# Designing a minibinder for ribosomal protein eL22

The target is large ribosomal subunit protein eL22, from Euteleostomi.

Target sequence: MKQVLKFTLDCTHPVEDGIMDAANFEQFLQERIKVNGKAGNLGGGVVTIERSKSKITVTSEVPFSKRYLKYLTKKYLKKNNLRDWLRVVANSKESYELRYFQINQDEEEEEEED

Starting binder sequence: QSEEELEAERLRLLNNIQRAQEVIQRAENDPGASPERIEAFRELLRRFQREYRRFLREYEEAQQ

Modelled complex:
């Protein structure tokens, strides 16, 4: 019996604020996900990517880890200069969400001289 | 650090500032945006501006 893996990444906040393009992110994933060492074709269809508004769903018939999705998402954020803006936060065992850094967590870095 | 790496870092920092200013401008023109959300983006802009000033200072020191 084959297992089907499904992982979801919610990009609602950054997309609504206009700093991230969900379709561009979807295309990035299509280009970068490797199956059997080869990227760009999603293993001939064993991995599929769906987008509903700002939520990306990756479905896989082959081994595909949630951490691999997080890794690729971080690479996308870095490529688009969003690593200073957004964190990849796990909402559940099978989902991630992109959240802004909280300002209070950054307060300890407010060292300045006039 | 190569000159290419320094220029890439400068552009990254500047892009953060420019994008934050754009997000703030859009939020100020949006009647549905809360003042608290706008202030959160302004605090983020101030952080990016401090990081940019720090980079410029360190860059000047490296050239001496």
């Amino acid at each position: 019996m084959k297992q089907v893996l499904k992982f979801t990444l919610d990009c609602t906040h950054p997309v609504e604020d206009g700093i991230m393009d969900a379709a561009n992110f979807e295309q990035f994933l299509q280009e970068r996900i490797k199956v059997n060492g080869k990227a760009g074709n999603l293993g001939g269809g064993v991995v599929t990517i769906e987008r509903s508004k700002s939520k990306i769903t990756v479905t896989s018939e082959v081994p595909f880890s949630k951490r691999y999705l997080k890794y690729l998402t971080k690479k996308y954020l870095k490529k688009n200069n969003l690593r200073d803006w957004l964190r990849v936060v796990a909402n559940s065992k099978e989902s991630y969400e992109l959240r802004y850094f909280q300002i209070n967590q950054d307060e300890e870095e407010e060292e300045e001289e006039d | 650090q190569s000159e290419e790496e320094l220029e890439a870092e400068r552009l990254r920092l500047l892009n953060n500032i420019q994008r934050a200013q754009e997000v703030i401008q859009r939020a100020e023109n949006d009647p549905g945006a809360s003042p608290e959300r706008i202030e959160a983006f302004r605090e983020l802009l101030r952080r990016f501006q401090r990081e940019y000033r720090r980079f410029l200072r360190e860059y000047e020191e490296a050239q001496q």

Every structure and binding outcome here comes from computation rather than experiment.

## Trial 1: Ala33Val and Arg47Lys

Introduce Ala33Val and Arg47Lys, and predicted binding stays about the same. Binder position 33, in the loop between the two helices, makes no lasting target contact as either residue. On helix 2, Lys47 rests against the target's Ile103, where the arginine had no stable contact, but this brings no clear gain. The starting design remains the parent sequence.

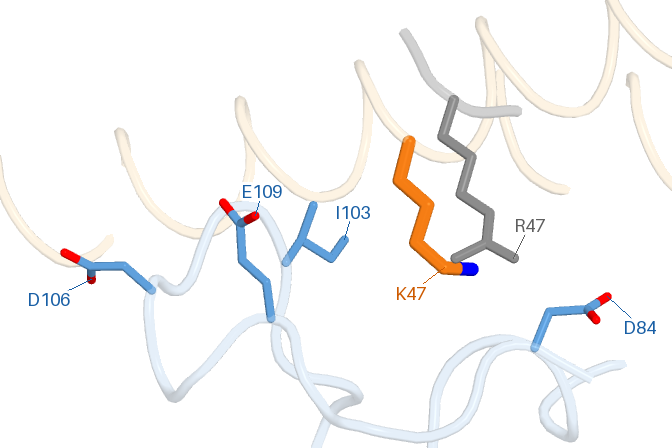
Arg47Lys with target Asp84, Ile103, Asp106 and Glu109, showing the old side chain in gray, the new one in orange and target residues in blue. Throughout, dashed lines are the polar contacts of just the one model drawn; only those that persist from model to model count as bonds in the text.

## Trial 2: Asn15Tyr, Arg37Asp and Arg50Tyr

For the variant with Asn15Tyr, Arg37Asp and Arg50Tyr, the predicted strength of binding shrinks. In the parent, Asn15 only grazes the target's Asn81, while Arg37 and Arg50 form salt bridges with its Asp17 and Glu110. The variant cannot be placed reliably. Losing both positive charges, and setting an aspartate opposite Asp17, is a plausible cause. The mutations are dropped.

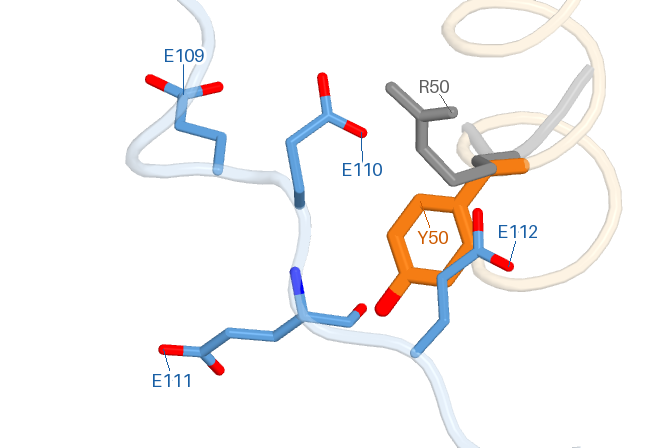
Arg50Tyr laid onto the parent's pose, with target Glu109, Glu110, Glu111 and Glu112.

## Trial 3: Arg37His and Arg53Gly

Arg37His with Arg53Gly is predicted to weaken binding, and no dependable pose emerges. Histidine is shorter than arginine and mostly uncharged, so it probably cannot keep the salt bridge to the target's Asp17. Binder Arg53 has no regular target partner, but glycine there could loosen helix 2. Either change may contribute, and neither is kept.

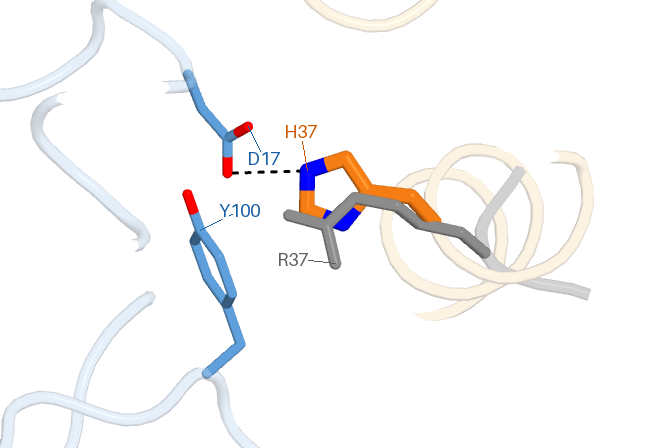
Arg37His with target Asp17 and Tyr100.

## Trial 4: Glu9Asp and Arg19Leu

With Glu9Asp and Arg19Leu, the binder is expected to bind the target more readily. On helix 1, Arg19 hydrogen-bonds to the target's Asn80 backbone and lies against its Leu82 and Trp85. Leucine keeps the Trp85 contact and trades the others for the target's Ile19, a nonpolar setting that likely suits it. Binder position 9 stays off the interface, though an indirect effect is possible. This variant becomes the parent sequence.

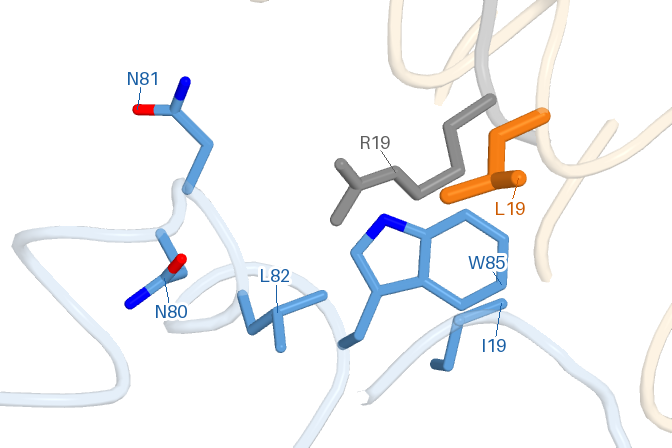
Arg19Leu with target Ile19, Asn80, Asn81, Leu82 and Trp85.

## Trial 5: Arg26Tyr and Glu43Leu

Upon Arg26Tyr and Glu43Leu, the complex is predicted to form less readily, and its arrangement becomes uncertain. The parent's Arg26 only brushes the target's Asp17 and Gly18, and its Glu43 hardly reaches the target's Ile103. Such faint contacts do not explain the decline. The parent sequence stands.

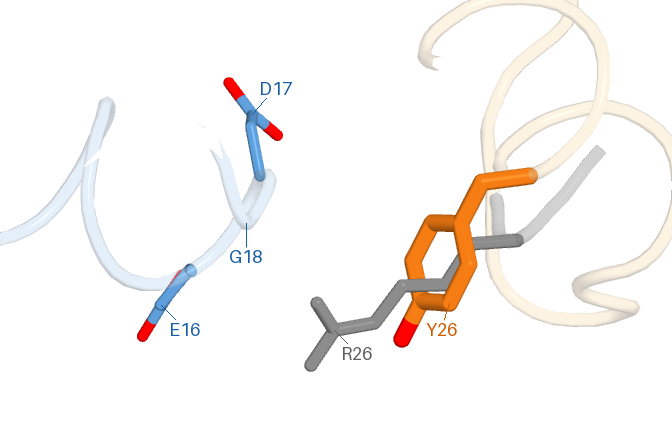
Arg26Tyr with target Glu16, Asp17 and Gly18.

## Trial 6: Leu19Ile and Phe48Tyr

Introduce Leu19Ile and Phe48Tyr, and the result is a large decline in predicted binding, without a trustworthy pose. The binder's Leu19 and Phe48 both lean on the target's Trp85, with Leu19 also meeting target Ile19 and Phe48 meeting target Asp84. Isoleucine branches closer to the backbone, and tyrosine adds a hydroxyl that needs room and a partner. Either could upset the fit, and both are discarded.

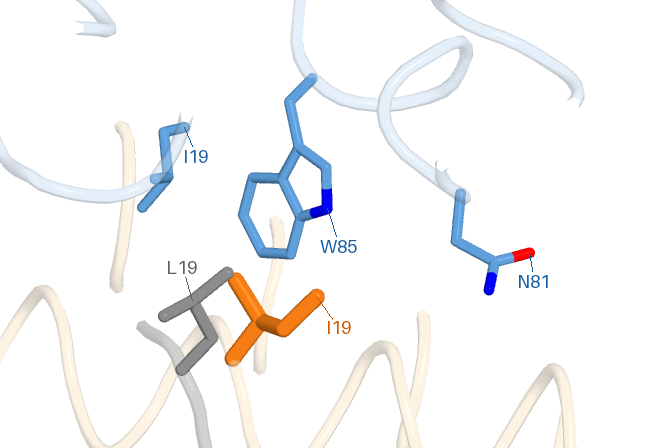
Binder mutation Leu19Ile with target Ile19, Asn81 and Trp85.

## Trial 7: Arg37Gln, Phe41Asp and Arg47Ser

For the variant with Arg37Gln, Phe41Asp and Arg47Ser, computed binding strength falls sharply. In the parent, Arg37 pairs with the target's Asp17, Phe41 covers its Asp17 and Tyr100, and Arg47 lies along its Ile103. The variant has no well-defined placement, perhaps because it removes a salt bridge and packing surface while bringing an acid near Asp17. The parent sequence is retained.

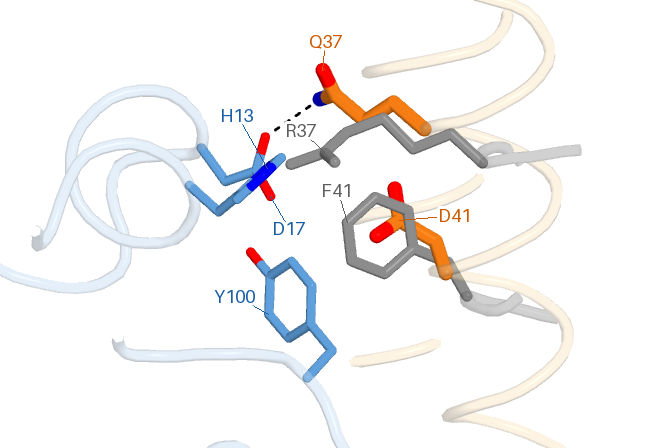
Phe41Asp and Arg37Gln with target His13, Asp17 and Tyr100.

## Trial 8: Arg26Phe and Arg37Ala

Arg26Phe with Arg37Ala is predicted to weaken binding greatly, leaving the pose unresolved. Both arginines lie near the target's Asp17, Arg26 glancing off it and Arg37 forming a salt bridge. Neither replacement can offset that acid's charge. Every substitution of Arg37 so far accompanies a decline, which suggests the bridge matters, although none is tested alone. Both arginines stay.

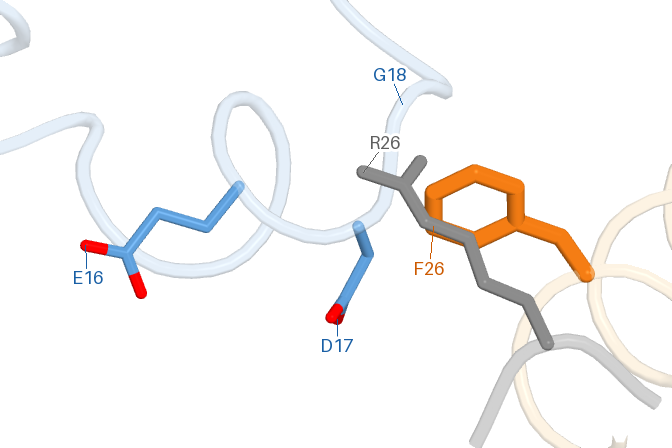
Arg26Phe with target Glu16, Asp17 and Gly18.

## Trial 9: Arg12Ala, Val23Asp and Phe48Tyr

Carrying Arg12Ala, Val23Asp and Phe48Tyr, the binder is expected to bind far less readily, and its position on the target is unclear. Alanine cannot form Arg12's salt bridge with the target's Asp84. Val23 lightly touches the target's Asp17 and Ile19, an awkward setting for a negative charge. Tyrosine again alters the ring that sits against target Asp84 and Trp85. The effects cannot be separated, and none of the mutations is kept.

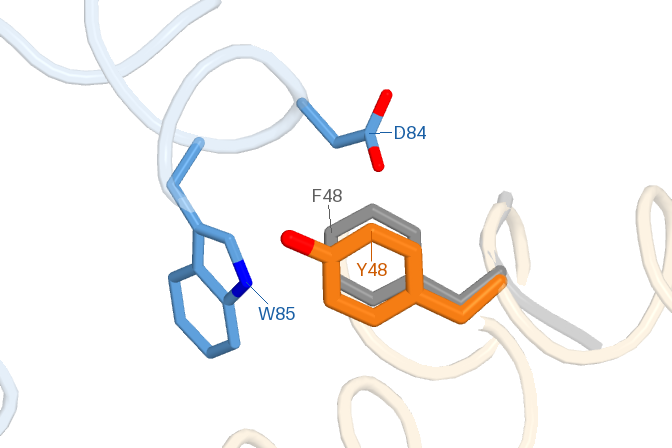
Phe48Tyr laid onto the parent's pose, with target Asp84 and Trp85.

## Trial 10: Glu43Arg and Leu44Phe

Upon Glu43Arg and Leu44Phe, the complex is predicted to form far more readily. Glu43 only skims the target's Ile103, whereas Arg43 hydrogen-bonds to that residue's backbone, runs along Ile103, Asn104 and Gln105, and forms a salt bridge with Glu108. Phe44 keeps the leucine's contacts with the target's Trp85 and Tyr100 and adds Phe101 and Ile103.

Elsewhere, binder Val23 settles against target Ile19, Arg46 pairs with target Glu108, and Arg50 meets target Glu111. A positive charge probably suits the target's acidic tail, and a larger ring its aromatic patch, but their shares of the gain are unknown. This variant is the new parent sequence.

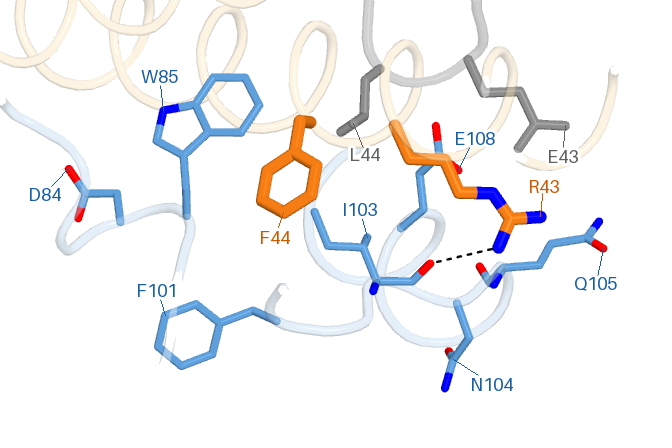
Leu44Phe and Glu43Arg with target Asp84, Trp85, Phe101, Ile103, Asn104, Gln105 and Glu108.

## Trial 11: Arg47Lys and Tyr59Trp

Introduce Arg47Lys and Tyr59Trp, and there is little shift in predicted binding. Lysine preserves Arg47's contact with the target's Ile103 but loses its salt bridge to Glu111, so that bridge appears dispensable. Binder position 59, late in helix 2, holds no persistent target contact with either ring. The parent sequence is unchanged.

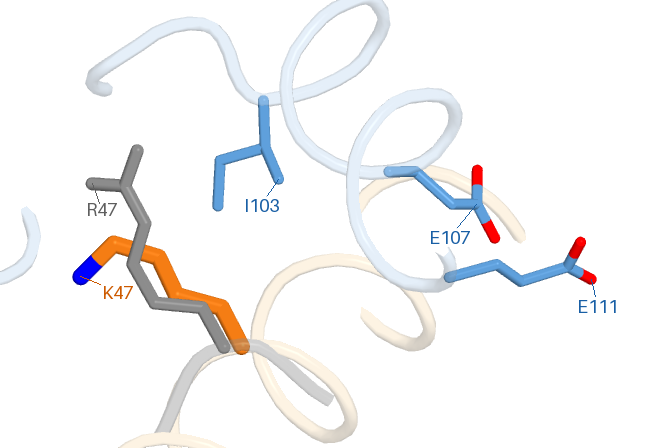
Arg47Lys with target Ile103, Glu107 and Glu111.

## Trial 12: Phe44Leu and Arg54His

For the variant with Phe44Leu and Arg54His, the predicted strength of binding drops steeply, and no convincing pose remains. Leucine removes the ring that spans the target's Trp85, Tyr100, Phe101 and Ile103, and histidine is unlikely to sustain Arg54's salt bridge with the target's Asp114. Earlier parents hold a pose with Leu44, so the reversion may not be the whole explanation. Neither mutation is adopted.

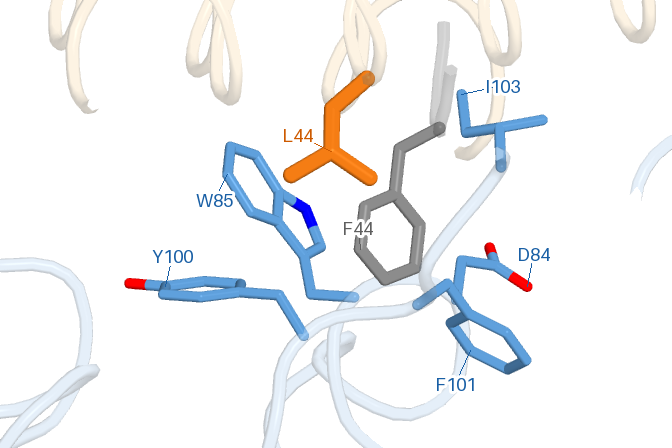
Phe44Leu with target Asp84, Trp85, Tyr100, Phe101 and Ile103.

## Trial 13: Arg12Tyr and Arg46Ile

Arg12Tyr with Arg46Ile is predicted to weaken binding. Arg12 has a backbone hydrogen bond with the target's Asn81 and a salt bridge to its Asp84. Tyrosine lies against both and hydrogen-bonds to Asp84, but carries no charge. Ile46 scarcely reaches the target's Glu108, with which Arg46 forms a salt bridge.

Binder Asn16 also exchanges its hydrogen bond to target Asp84 for one to the Asn81 backbone, and Arg43 slips off target Asn104. The new contacts apparently fail to replace the lost charge pairs, and the parent sequence stays.

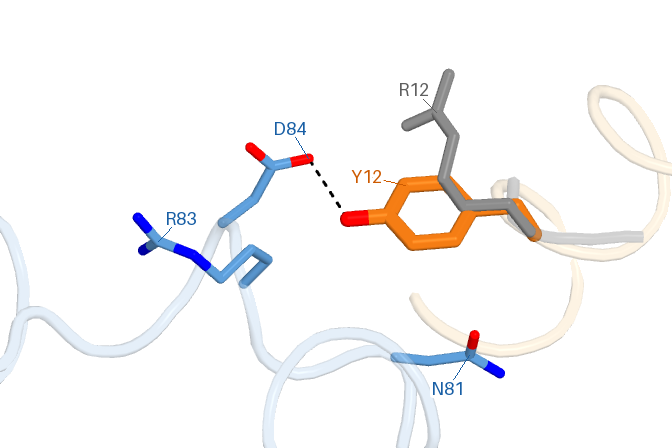
Arg12Tyr with target Asn81, Arg83 and Asp84.

## Trial 14: Arg47Lys, Phe48His and Tyr59Trp

With Arg47Lys, Phe48His and Tyr59Trp, the binder is expected to bind much less readily, and it cannot be positioned with confidence. The mutations at 47 and 59 make little difference to this same parent in trial 11, which points to Phe48His. A smaller, polar ring is probably a poor substitute against the target's Asp84 and Trp85. Together with the tyrosine variants, this suggests that position 48 prefers a wholly nonpolar ring. The variant is set aside.

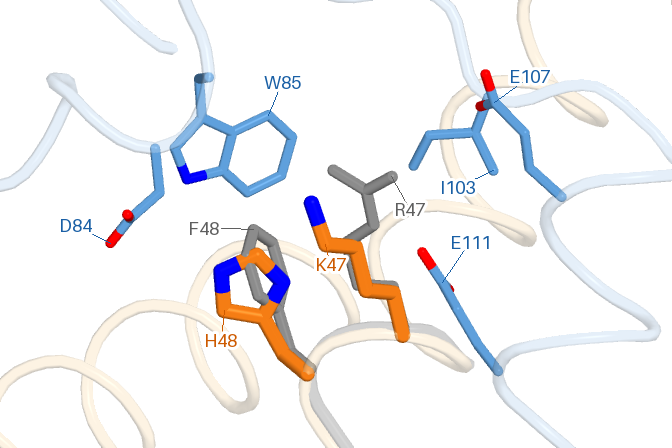
Arg47Lys and Phe48His laid onto the parent's pose, with target Asp84, Trp85, Ile103, Glu107 and Glu111.

## Trial 15: Leu19Met and Gln63His

Upon Leu19Met and Gln63His, the complex is predicted to form about as readily. Methionine touches the target's Ile19 and Trp85 just as leucine does, so this site seems to accept a flexible nonpolar chain too. Binder position 63, near the C terminus, engages the target with neither residue. The parent sequence carries on.

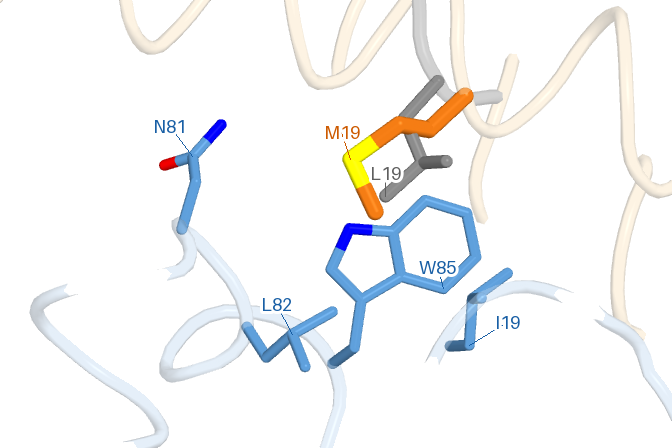
Leu19Met with target Ile19, Asn81, Leu82 and Trp85.

## Trial 16: Asn15Leu, Glu22Ile and Ala40Met

Introduce Asn15Leu, Glu22Ile and Ala40Met, and predicted binding improves. On helix 1, position 15 still only grazes the target's Asn81, and position 22 still lacks a stable contact. On helix 2, Met40 reaches the target's Tyr100, which the short alanine does not. This added nonpolar contact is the most visible explanation, although no variant isolates it. All three mutations enter the parent sequence.

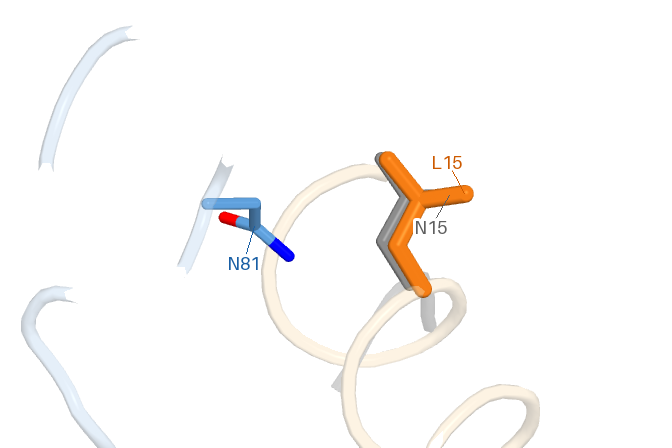
Asn15Leu with target Asn81.

## Trial 17: Asn16Tyr and Ala20Glu

For the variant with Asn16Tyr and Ala20Glu, computed binding strength shrinks greatly, and the pose is lost. The binder's Asn16 hydrogen-bonds to the target's Asn81, Asp84 and Trp85, while Ala20 sits against Trp85. A bulky tyrosine is unlikely to reproduce those bonds, and glutamate puts size and charge where a methyl group fits. Both mutations are dropped.

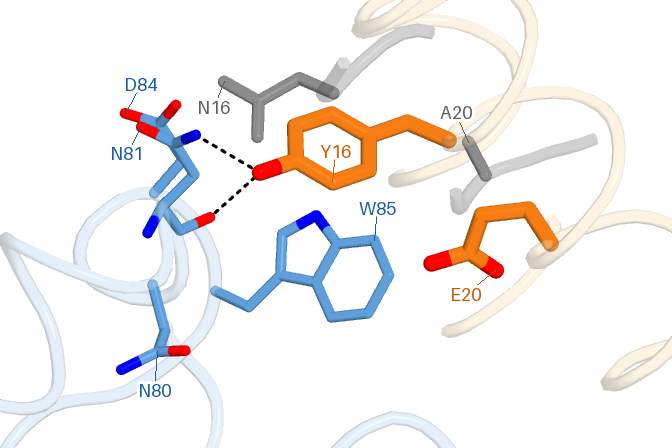
Asn16Tyr and Ala20Glu with target Asn80, Asn81, Asp84 and Trp85.

## Trial 18: Arg26Asn, Phe41Leu and Arg43Ser

Arg26Asn, Phe41Leu and Arg43Ser together are predicted to weaken binding. In this parent, Arg26 hydrogen-bonds to the target backbone at Asp17 and Gly18, and asparagine loses those bonds. Leu41 only brushes the target's Asp17 and Trp85, whereas Phe41 rests on Asp17 and Tyr100. Ser43 still touches target Ile103 but gives up the backbone hydrogen bond and the Glu108 contact. Each shorter side chain seems to lack the needed reach, and the parent sequence is retained.

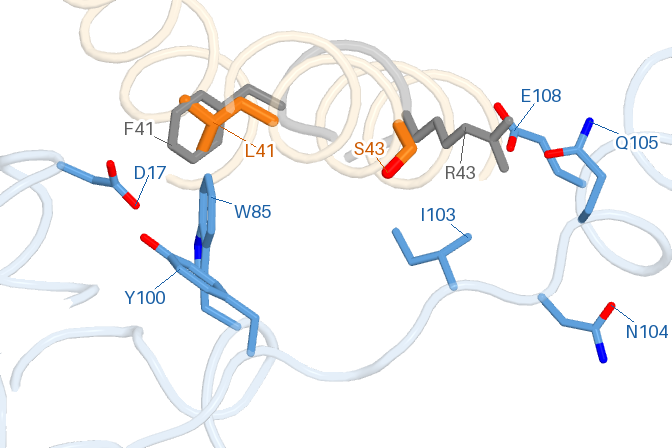
Arg43Ser and Phe41Leu with target Asp17, Trp85, Tyr100, Ile103, Asn104, Gln105 and Glu108.

## The final design

The best design comes from trial 16 and carries Glu9Asp, Asn15Leu, Arg19Leu, Glu22Ile, Ala40Met, Glu43Arg and Leu44Phe. It is predicted to bind far better than the starting design, with a confidently modelled interface.

Final binder sequence: QSEEELEADRLRLLLNIQLAQIVIQRAENDPGASPERIEMFRRFLRRFQREYRRFLREYEEAQQ

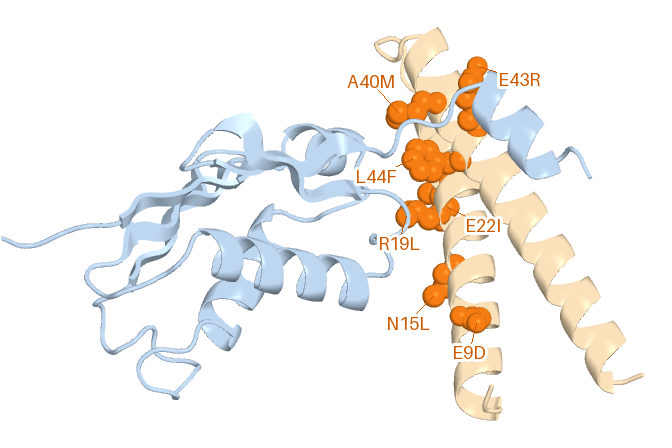
The final complex, with the target in pale blue, the binder in pale orange and side chains that differ from the start as orange spheres.

## What eL22 wants from a binder

The predictions favor a nonpolar center around the target's Trp85, Tyr100, Phe101, Ile103 and Ile19. On binder helix 1, that means leucine or methionine at 19, a small alanine at 20 and valine at 23. On helix 2, it means methionine at 40 and phenylalanine at 41, 44 and 48. Beside this center, binder Asn16 supplies compact hydrogen bonding to the target's Asn81, Asp84 and Trp85.

Around the edge, the predictions favor long, positive side chains. Binder Arg12 faces target Asp84, Arg26 and Arg37 face the Asp17 region, and Arg43, Arg46 and Arg50 face the acidic tail at Glu108 and Glu111. Position 47 accepts arginine or lysine against target Ile103.

The changes to avoid are a polar ring at binder position 48, bulk or charge at 16 and 20, acids near the target's Asp17, and smaller or uncharged replacements for the interface phenylalanines and arginines. Because mutations are tested in groups, most of these preferences are inferences from combined effects.